We start with an 80-residue helical minibinder that has no settled way of sitting on its target, an NAD-binding protein from Bifidobacterium psychraerophilum, or possibly one domain of it. Every structure and every change in binding here is computed, and none is measured.

Here is the target: MDAISKKLVHCGAQVGDGTAVKLACNLWLGCITAAACQSVKVLERQHVNPQLFLDVIAGGTSDSPYAHIKGGKAISEDYSPQFEVSALEKDLSLMKSVMESVGFRSDLLSLVMDLYAQSDDKGHAHDDISAVATSFE

And here is the starting binder: MSRFEEVYRLAEETKSLAEEGGDPFIVAAAEFFMGQLDAAEEVADEDPEKLEEAIDDADWFVREFRPVAEQLYEEARRNQ

Predicted structure:
């Protein structure tokens, strides 16, 4: 059991709503980015203009401004960092420890972490998390 | 400027950028973390660790969301 799990138990149920929300936000950002990049890259593989995906979701109930930012970076292959792959990997690893400490299922988190690890292995640790797109090449 | 004051100011600026850029998620996140800062400051004498955690969380928010908020703001400005 790592230090974060013991700290959570020591503080009881009052351990930072802010910290819990922060970790949930990081998971959400990682998932949005990976999903958007996957949609972009599968369309590219089919020789379909991936901008059509972003255009279709724009303004609808499935839309996300973050998906447009990260999907756009994946289309242009401009991985100049707004949020680094290595920083997200650290946050997701912490969230995995938190989930394990409370017996919470982490299947989706683990799959997403593996995608970012693959991008890191390709040399994108200090690139934007949209570089997860390289894990779908 | 104290670390609390600096991070609070940066969160306010990020919120303003997101308001102009039209991202209600970033606006709501900014308001949430600023609220956590306010609550933690109120009890800082009794629980200084809670204040440090709130500061760290808001700093994270600024670092992760400000670049995106800036991009959305610039895009909204160009389209007007």
């Amino acid at each position: 059991m790592d230090a974060i799990s013991k700290k959570l138990v020591h503080c009881g149920a009052q351990v930072g709503d802010g910290t819990a929300v922060k970790l949930a936000c990081n998971l959400w950002l990682g998932c949005i980015t990976a999903a958007a990049c996957q949609s972009v890259k599968v369309l590219e593989r089919q020789h379909v203009n991936p901008q059509l995906f972003l255009d279709v979701i724009a303004g609808g109930t499935s839309d996300s401004p973050y998906a447009h930012i990260k999907g756009g970076k994946a289309i242009s292959e401009d991985y100049s960092p707004q949020f680094e792959v290595s920083a997200l990997e650290k946050d997701l690893s912490l969230m995995k420890s938190v989930m394990e400490s409370v017996g919470f299922r982490s299947d989706l988190l683990s799959l997403v972490m593996d995608l970012y690890a693959q991008s890191d292995d390709k040399g994108h640790a200090h690139d934007d998390i949209s570089a997860v797109a390289t894990s779908f090449e | 400027m104290s670390r609390f004051e600096e991070v609070y100011r940066l969160a306010e600026e990020t919120k303003s950028l997101a308001e102009e850029g039209g991202d209600p998620f970033i606006v709501a996140a900014a308001e949430f973390f600023m609220g956590q800062l306010d609550a933690a400051e109120e009890v800082a004498d009794e629980d200084p660790e809670k204040l440090e955690e709130a500061i760290d969380d808001a700093d994270w928010f600024v670092r992760e969301f400000r670049p995106v908020a800036e991009q959305l703001y610039e895009e909204a400005r160009r389209n007007q």

We make each new design from the best one so far, which we call the working design, and compare the two.

First we change Asp57 to Ser and Leu72 to Phe, both in the binder's third helix. This variant's predicted affinity probably sinks below that of the start. One mutation removes a charge and the other adds an aromatic ring, but neither binder has a dependable pose, so we have no contacts to explain the drop.

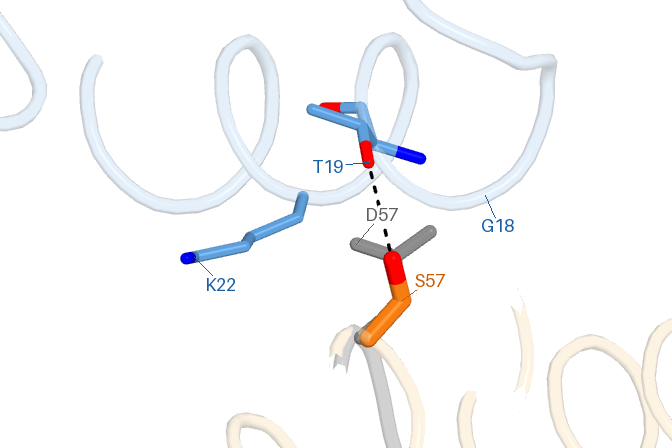
Binder Asp57 to Ser near target Gly18, Thr19 and Lys22, with the old side chain gray, the new one orange and target residues blue. Here and below, any dashes link polar atoms that lie close in one sampled model; the description keeps to bonds found in a majority of the models.

Next we take Leu72 to Glu alone. The model suggests that this leaves affinity lower than before. A greasy side chain becomes an acid, yet the pose stays uncertain and the cause unclear.

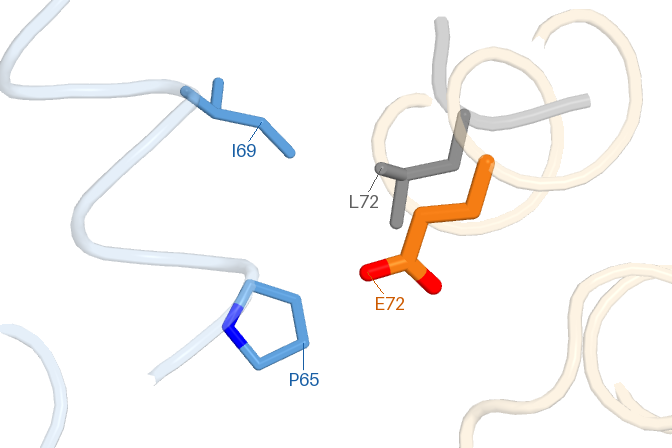
Binder Leu72 to Glu, with target Pro65 and Ile69.

Now we combine Asp23 to Ser in a loop, Ala39 to Glu in the second helix and Val68 to Phe in the third. This binder is predicted to be a weaker hit than the working design. It still finds no definite seat, and we cannot separate the three effects. We keep the starting sequence.

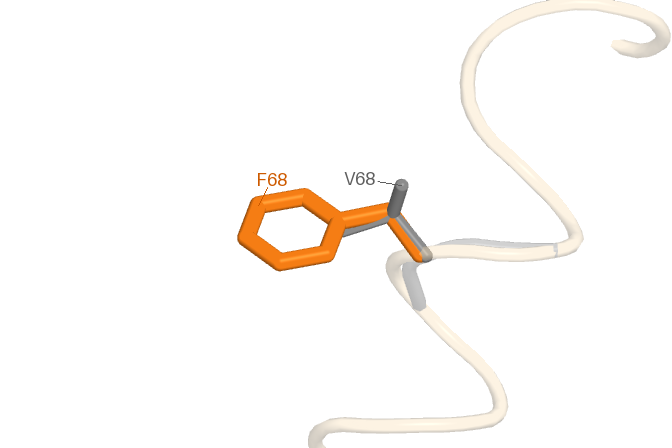
Binder Val68 to Phe, with the old binder overlaid on the new pose and no target residue near enough to draw.

We turn to Glu64 to Val, in the third helix. Here the mutation raises predicted binding by a large margin. A well-defined pose appears, with Val64 resting against Phe83 in a target loop. Glutamate is costly to strip of water, whereas valine offers the aromatic ring a compact nonpolar surface, and that plausibly lets the binder settle. This becomes the working design.

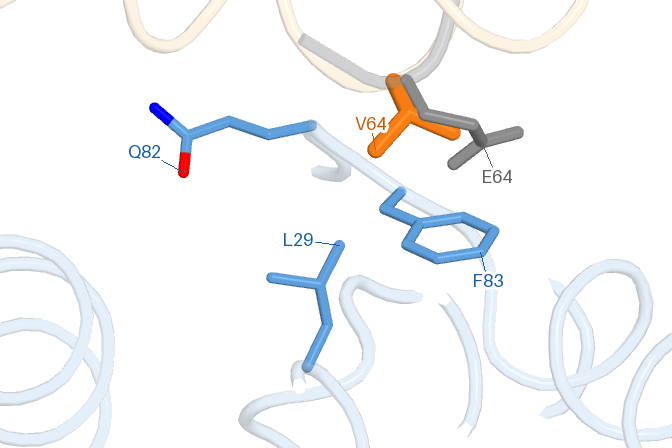
Binder Glu64 to Val, with target Leu29, Gln82 and Phe83.

Then comes Phe32 to Arg, in the second helix. What this does to predicted binding is reduce it sharply. The phenylalanine lies against target Gly18 and Val21, and with arginine the pose is no longer reliable. Glycine leaves a helix surface open for close packing, and this patch seems poorly suited to a long, charged side chain. Phe32 stays.

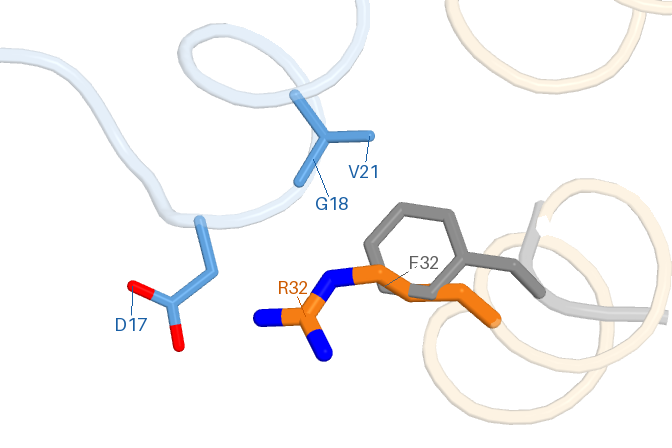
Binder Phe32 to Arg, with target Asp17, Gly18 and Val21.

Our next design pairs Glu53 to Asp with Phe65 to Ile, both in the third helix. Its predicted affinity probably falls below the working design's. Glu53 hydrogen-bonds to the backbone of target Gly16 and packs against Thr19, while the shorter aspartate only grazes Thr19. Likewise, Phe65 leans on target Leu29, which isoleucine hardly reaches. Either loss of reach could be responsible, and we keep neither mutation.

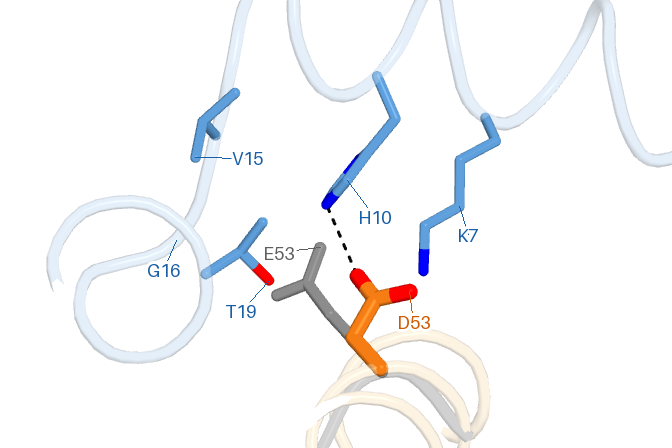
Binder Glu53 to Asp, with target Lys7, His10, Val15, Gly16 and Thr19.

We return to position 64 with Val64 to Ile. The model suggests that this leaves affinity lower than it was. Both side chains meet target Phe83, so the contacts alone do not explain the difference. Perhaps the site has little room for an extra carbon. We stay with valine.

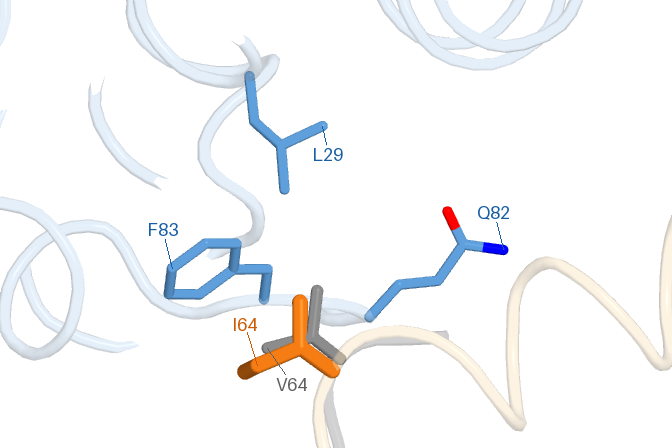
Binder Val64 to Ile, with target Leu29, Gln82 and Phe83.

Now we make Lys50 to Leu and Phe65 to Leu, again in the third helix. The binder with this pair is a stronger predicted hit than the working design. Lys50 has no lasting contact, while Leu50 brushes target Val15 and Gly16. Leu65 trades the ring's packing on Leu29 for a light touch on Leu29 and Tyr66.

Other contacts shift too. In the binder's second helix, Phe25 now packs on target Leu29, Phe32 gains Asp17 and Phe33 gains Gly18, while binder Glu53 gives up its bond to Gly16 and its packing on Thr19. The benefit may come from this reseating, though we cannot credit either leucine alone. Both enter the working design.

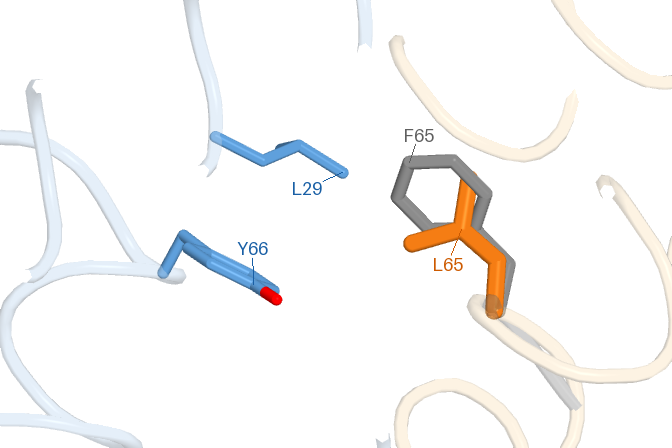
Binder Phe65 to Leu, with target Leu29 and Tyr66 and the old binder overlaid on the new pose.

We try Val64 to Leu. Here the mutation lowers predicted binding steeply. Valine's contact with target Phe83 gives way to no trustworthy pose at all. Leucine and isoleucine weigh the same, but leucine branches farther from the backbone. Taken with glutamate and isoleucine, this suggests a site that wants something short as well as nonpolar, so Val64 stays.

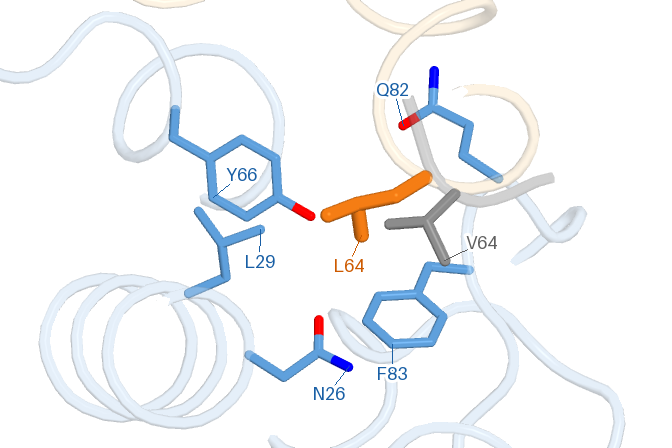
Binder Val64 to Leu, with target Asn26, Leu29, Tyr66, Gln82 and Phe83.

Next is Ala39 to Leu, in the second helix. What this does to predicted binding is essentially nothing. Alanine touches target Leu8 and Val15, whereas leucine keeps only Val15, and binder Glu42 loses touch with target Ile4. The extra bulk seems to fit without buying anything, and we keep alanine.

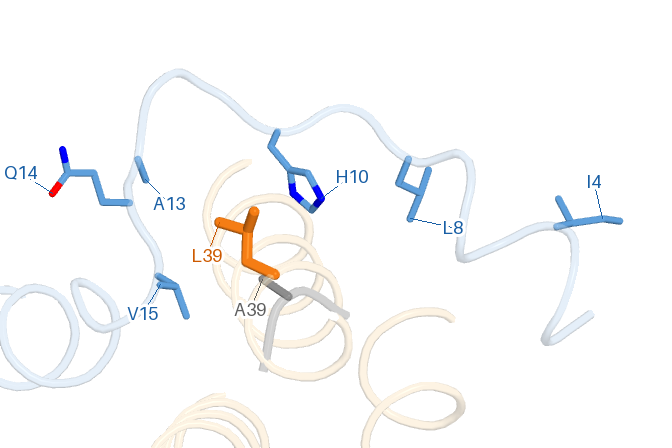
Binder Ala39 to Leu, with target Ile4, Leu8, His10, Ala13, Gln14 and Val15.

We then combine Gln36 to Ser in the second helix with Asp57 to Ser in the third. This variant's predicted affinity probably slips below the working design's. Gln36 hydrogen-bonds to the target backbone at Gln14, Gly16, Asp17 and Gly18, while serine merely skims Gln14, Val15 and Gly18. Asp57 packs against Gly18, Thr19 and Lys22, hydrogen-bonds to Thr19 and its backbone, and forms a salt bridge with Lys22. Ser57 retains just a hydrogen bond to Thr19.

There is some compensation. The backbone of binder Gly35 bonds to target Gln14, and Ala39 gains Cys11 and Gln14, although Glu42 leaves Ile4. Apparently that does not repay the lost polar contacts, and the working design stands.

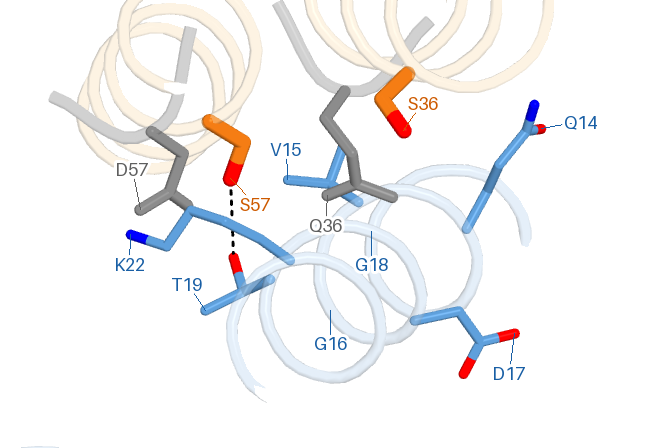
Binder Gln36 to Ser and Asp57 to Ser, with the target stretch from Gln14 to Thr19, and Lys22.

Now we take Gln36 to Ser by itself. The model suggests that this leaves affinity lower than before. The glutamine's backbone hydrogen bonds vanish, leaving a faint touch on target Gly18. Binder Phe32 also loses Asp17, and Glu42 loses Ile4. In this setting, serine looks too short to replace the amide, so we keep glutamine.

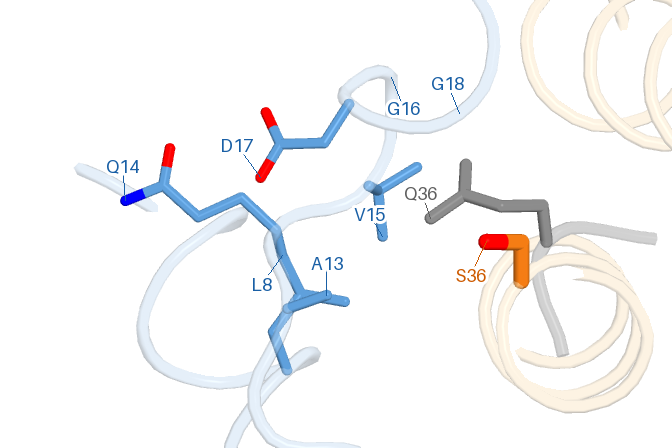
Binder Gln36 to Ser, with target Leu8 and the stretch from Ala13 to Gly18.

Our next design brings together Phe32 to Leu, Gln36 to Ser and Asp57 to Ser. This binder is predicted to be a stronger hit than the working design. Leu32 holds on to target Gly18 and Val21 but lets go of Asp17. Ser36, without the glutamine's hydrogen bonds, now packs against Val15, and Ser57 again bonds to Thr19 with no salt bridge. Binder Gly35 and Ala39 gain the same contacts as with the serines alone. Meanwhile binder Glu42, Trp60 and Val68 lose their packing on target Ile4, Cys25 and Ile69, respectively.

The only difference from the two-serine design is Leu32, so in that background it turns a predicted loss into a gain. Perhaps a smaller nonpolar residue lets the shortened side chains sit more snugly. We have not seen Leu32 without the serines, and all three go into the working design.

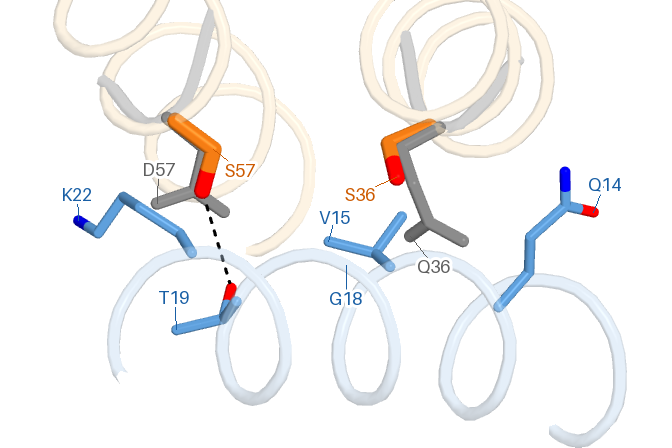
Binder Gln36 to Ser and Asp57 to Ser, with target Gln14, Val15, Gly18, Thr19 and Lys22 and the old binder overlaid on the new pose.

We move to Glu46 to Tyr, in the second helix. Here the mutation keeps predicted binding about steady. Glutamate already lies against target Leu8, and the tyrosine adds Ile4. That extra contact seems to be worth little, and Glu46 stays.

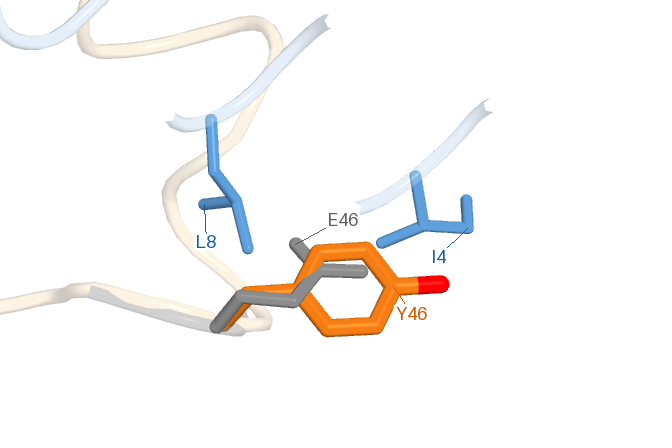
Binder Glu46 to Tyr, with target Ile4 and Leu8.

Then we change Glu53 to Met, Pro67 to Asn and Gln71 to Trp, all along the third helix. What this variant does to predicted binding is reduce it greatly. Met53 keeps the packing on target Val15 but loses the hydrogen bond that Glu53 now makes to Thr19. Asn67 meets target Gln82, as proline does. Trp71 exchanges a hydrogen bond to Gln82 for packing on target Pro65, His68 and Ile69.

Nearby, binder Val68 gains target Ile69 and Leu72 gains Pro65. But binder Phe25 leaves target Leu29, Glu42 leaves Cys11, and Trp60 loses its hydrogen bond to Asp91. New packing at one end may come at the expense of the wider fit, though we cannot single out a mutation. We keep none.

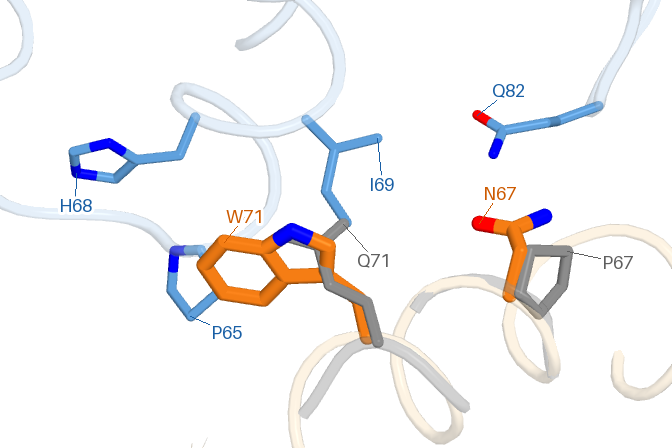
Binder Gln71 to Trp and Pro67 to Asn, with target Pro65, His68, Ile69 and Gln82 and the old binder overlaid on the new pose.

We also try Phe33 to Tyr in the second helix, with Trp60 to Tyr and Gln71 to Phe in the third. This variant's predicted affinity probably sinks far below the working design's. In the working design, Phe33 rests on target Gly18 and Lys22, Trp60 packs on Lys22 and Asn26 and hydrogen-bonds to Asn26 and Asp91, and Gln71 bonds to Gln82. The variant has no dependable pose. An added hydroxyl, a lost indole or a lost amide could each be the cause.

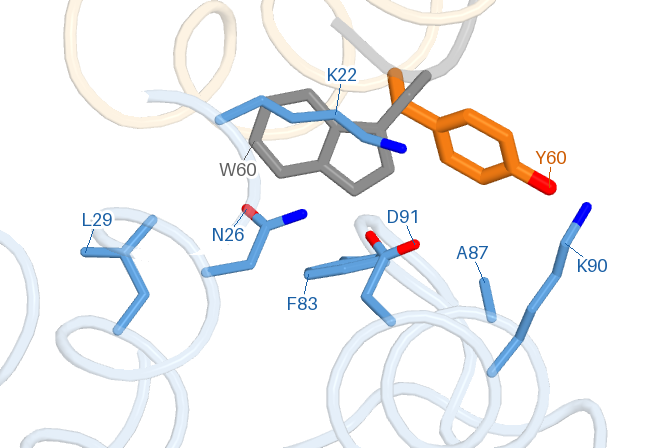
Binder Trp60 to Tyr, with target Lys22, Asn26, Leu29, Phe83, Ala87, Lys90 and Asp91.

So our best design overall carries Phe32 to Leu, Gln36 to Ser, Lys50 to Leu, Asp57 to Ser, Glu64 to Val and Phe65 to Leu. It is predicted to bind far better than the start, with a confidently modelled interface.

Here is its sequence: MSRFEEVYRLAEETKSLAEEGGDPFIVAAAELFMGSLDAAEEVADEDPELLEEAIDSADWFVRVLRPVAEQLYEEARRNQ

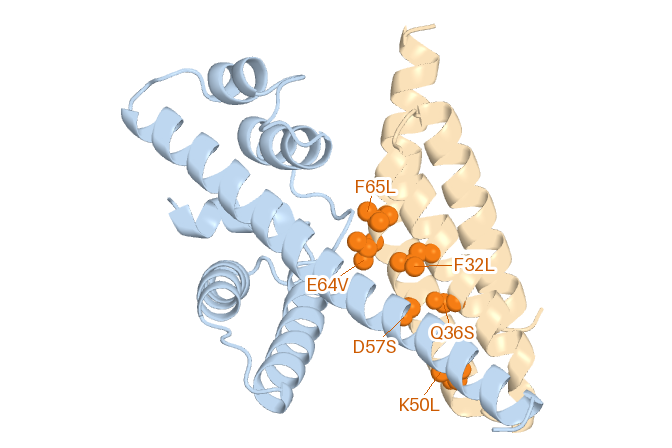
The final complex, with the target pale blue, the binder pale orange and the side chains that differ from the start as orange spheres.

What does this target want? The predictions favor two binder helices laid over its N-terminal helical surface and reaching to the loop at Gln82 and Phe83. The clearest preference is a short nonpolar valine at binder position 64, against Phe83. They also favor a nonpolar residue at 32, over target Gly18 and Val21, with leucine preferred when 36 and 57 are serines. The leucines at 50 and 65 are supported only as a pair.

Around these, the modelled interface uses binder Phe25 on target Cys25 and Leu29, Phe33 on Gly18 and Lys22, and Ala39, Val43 and Leu50 around Cys11. Its hydrogen bonds join binder Gly35 to target Gln14, Glu53 and Ser57 to Thr19, Trp60 to Asn26 and Asp91, and Gln71 to Gln82, though their individual worth is untested.

The predictions argue against glutamate or larger aliphatic residues at 64, arginine at 32, serine at 36 while Phe32 remains, and replacing several hydrogen-bonding side chains at once with mostly hydrophobic ones. Extra bulk at 39 or 46 brings no expected gain.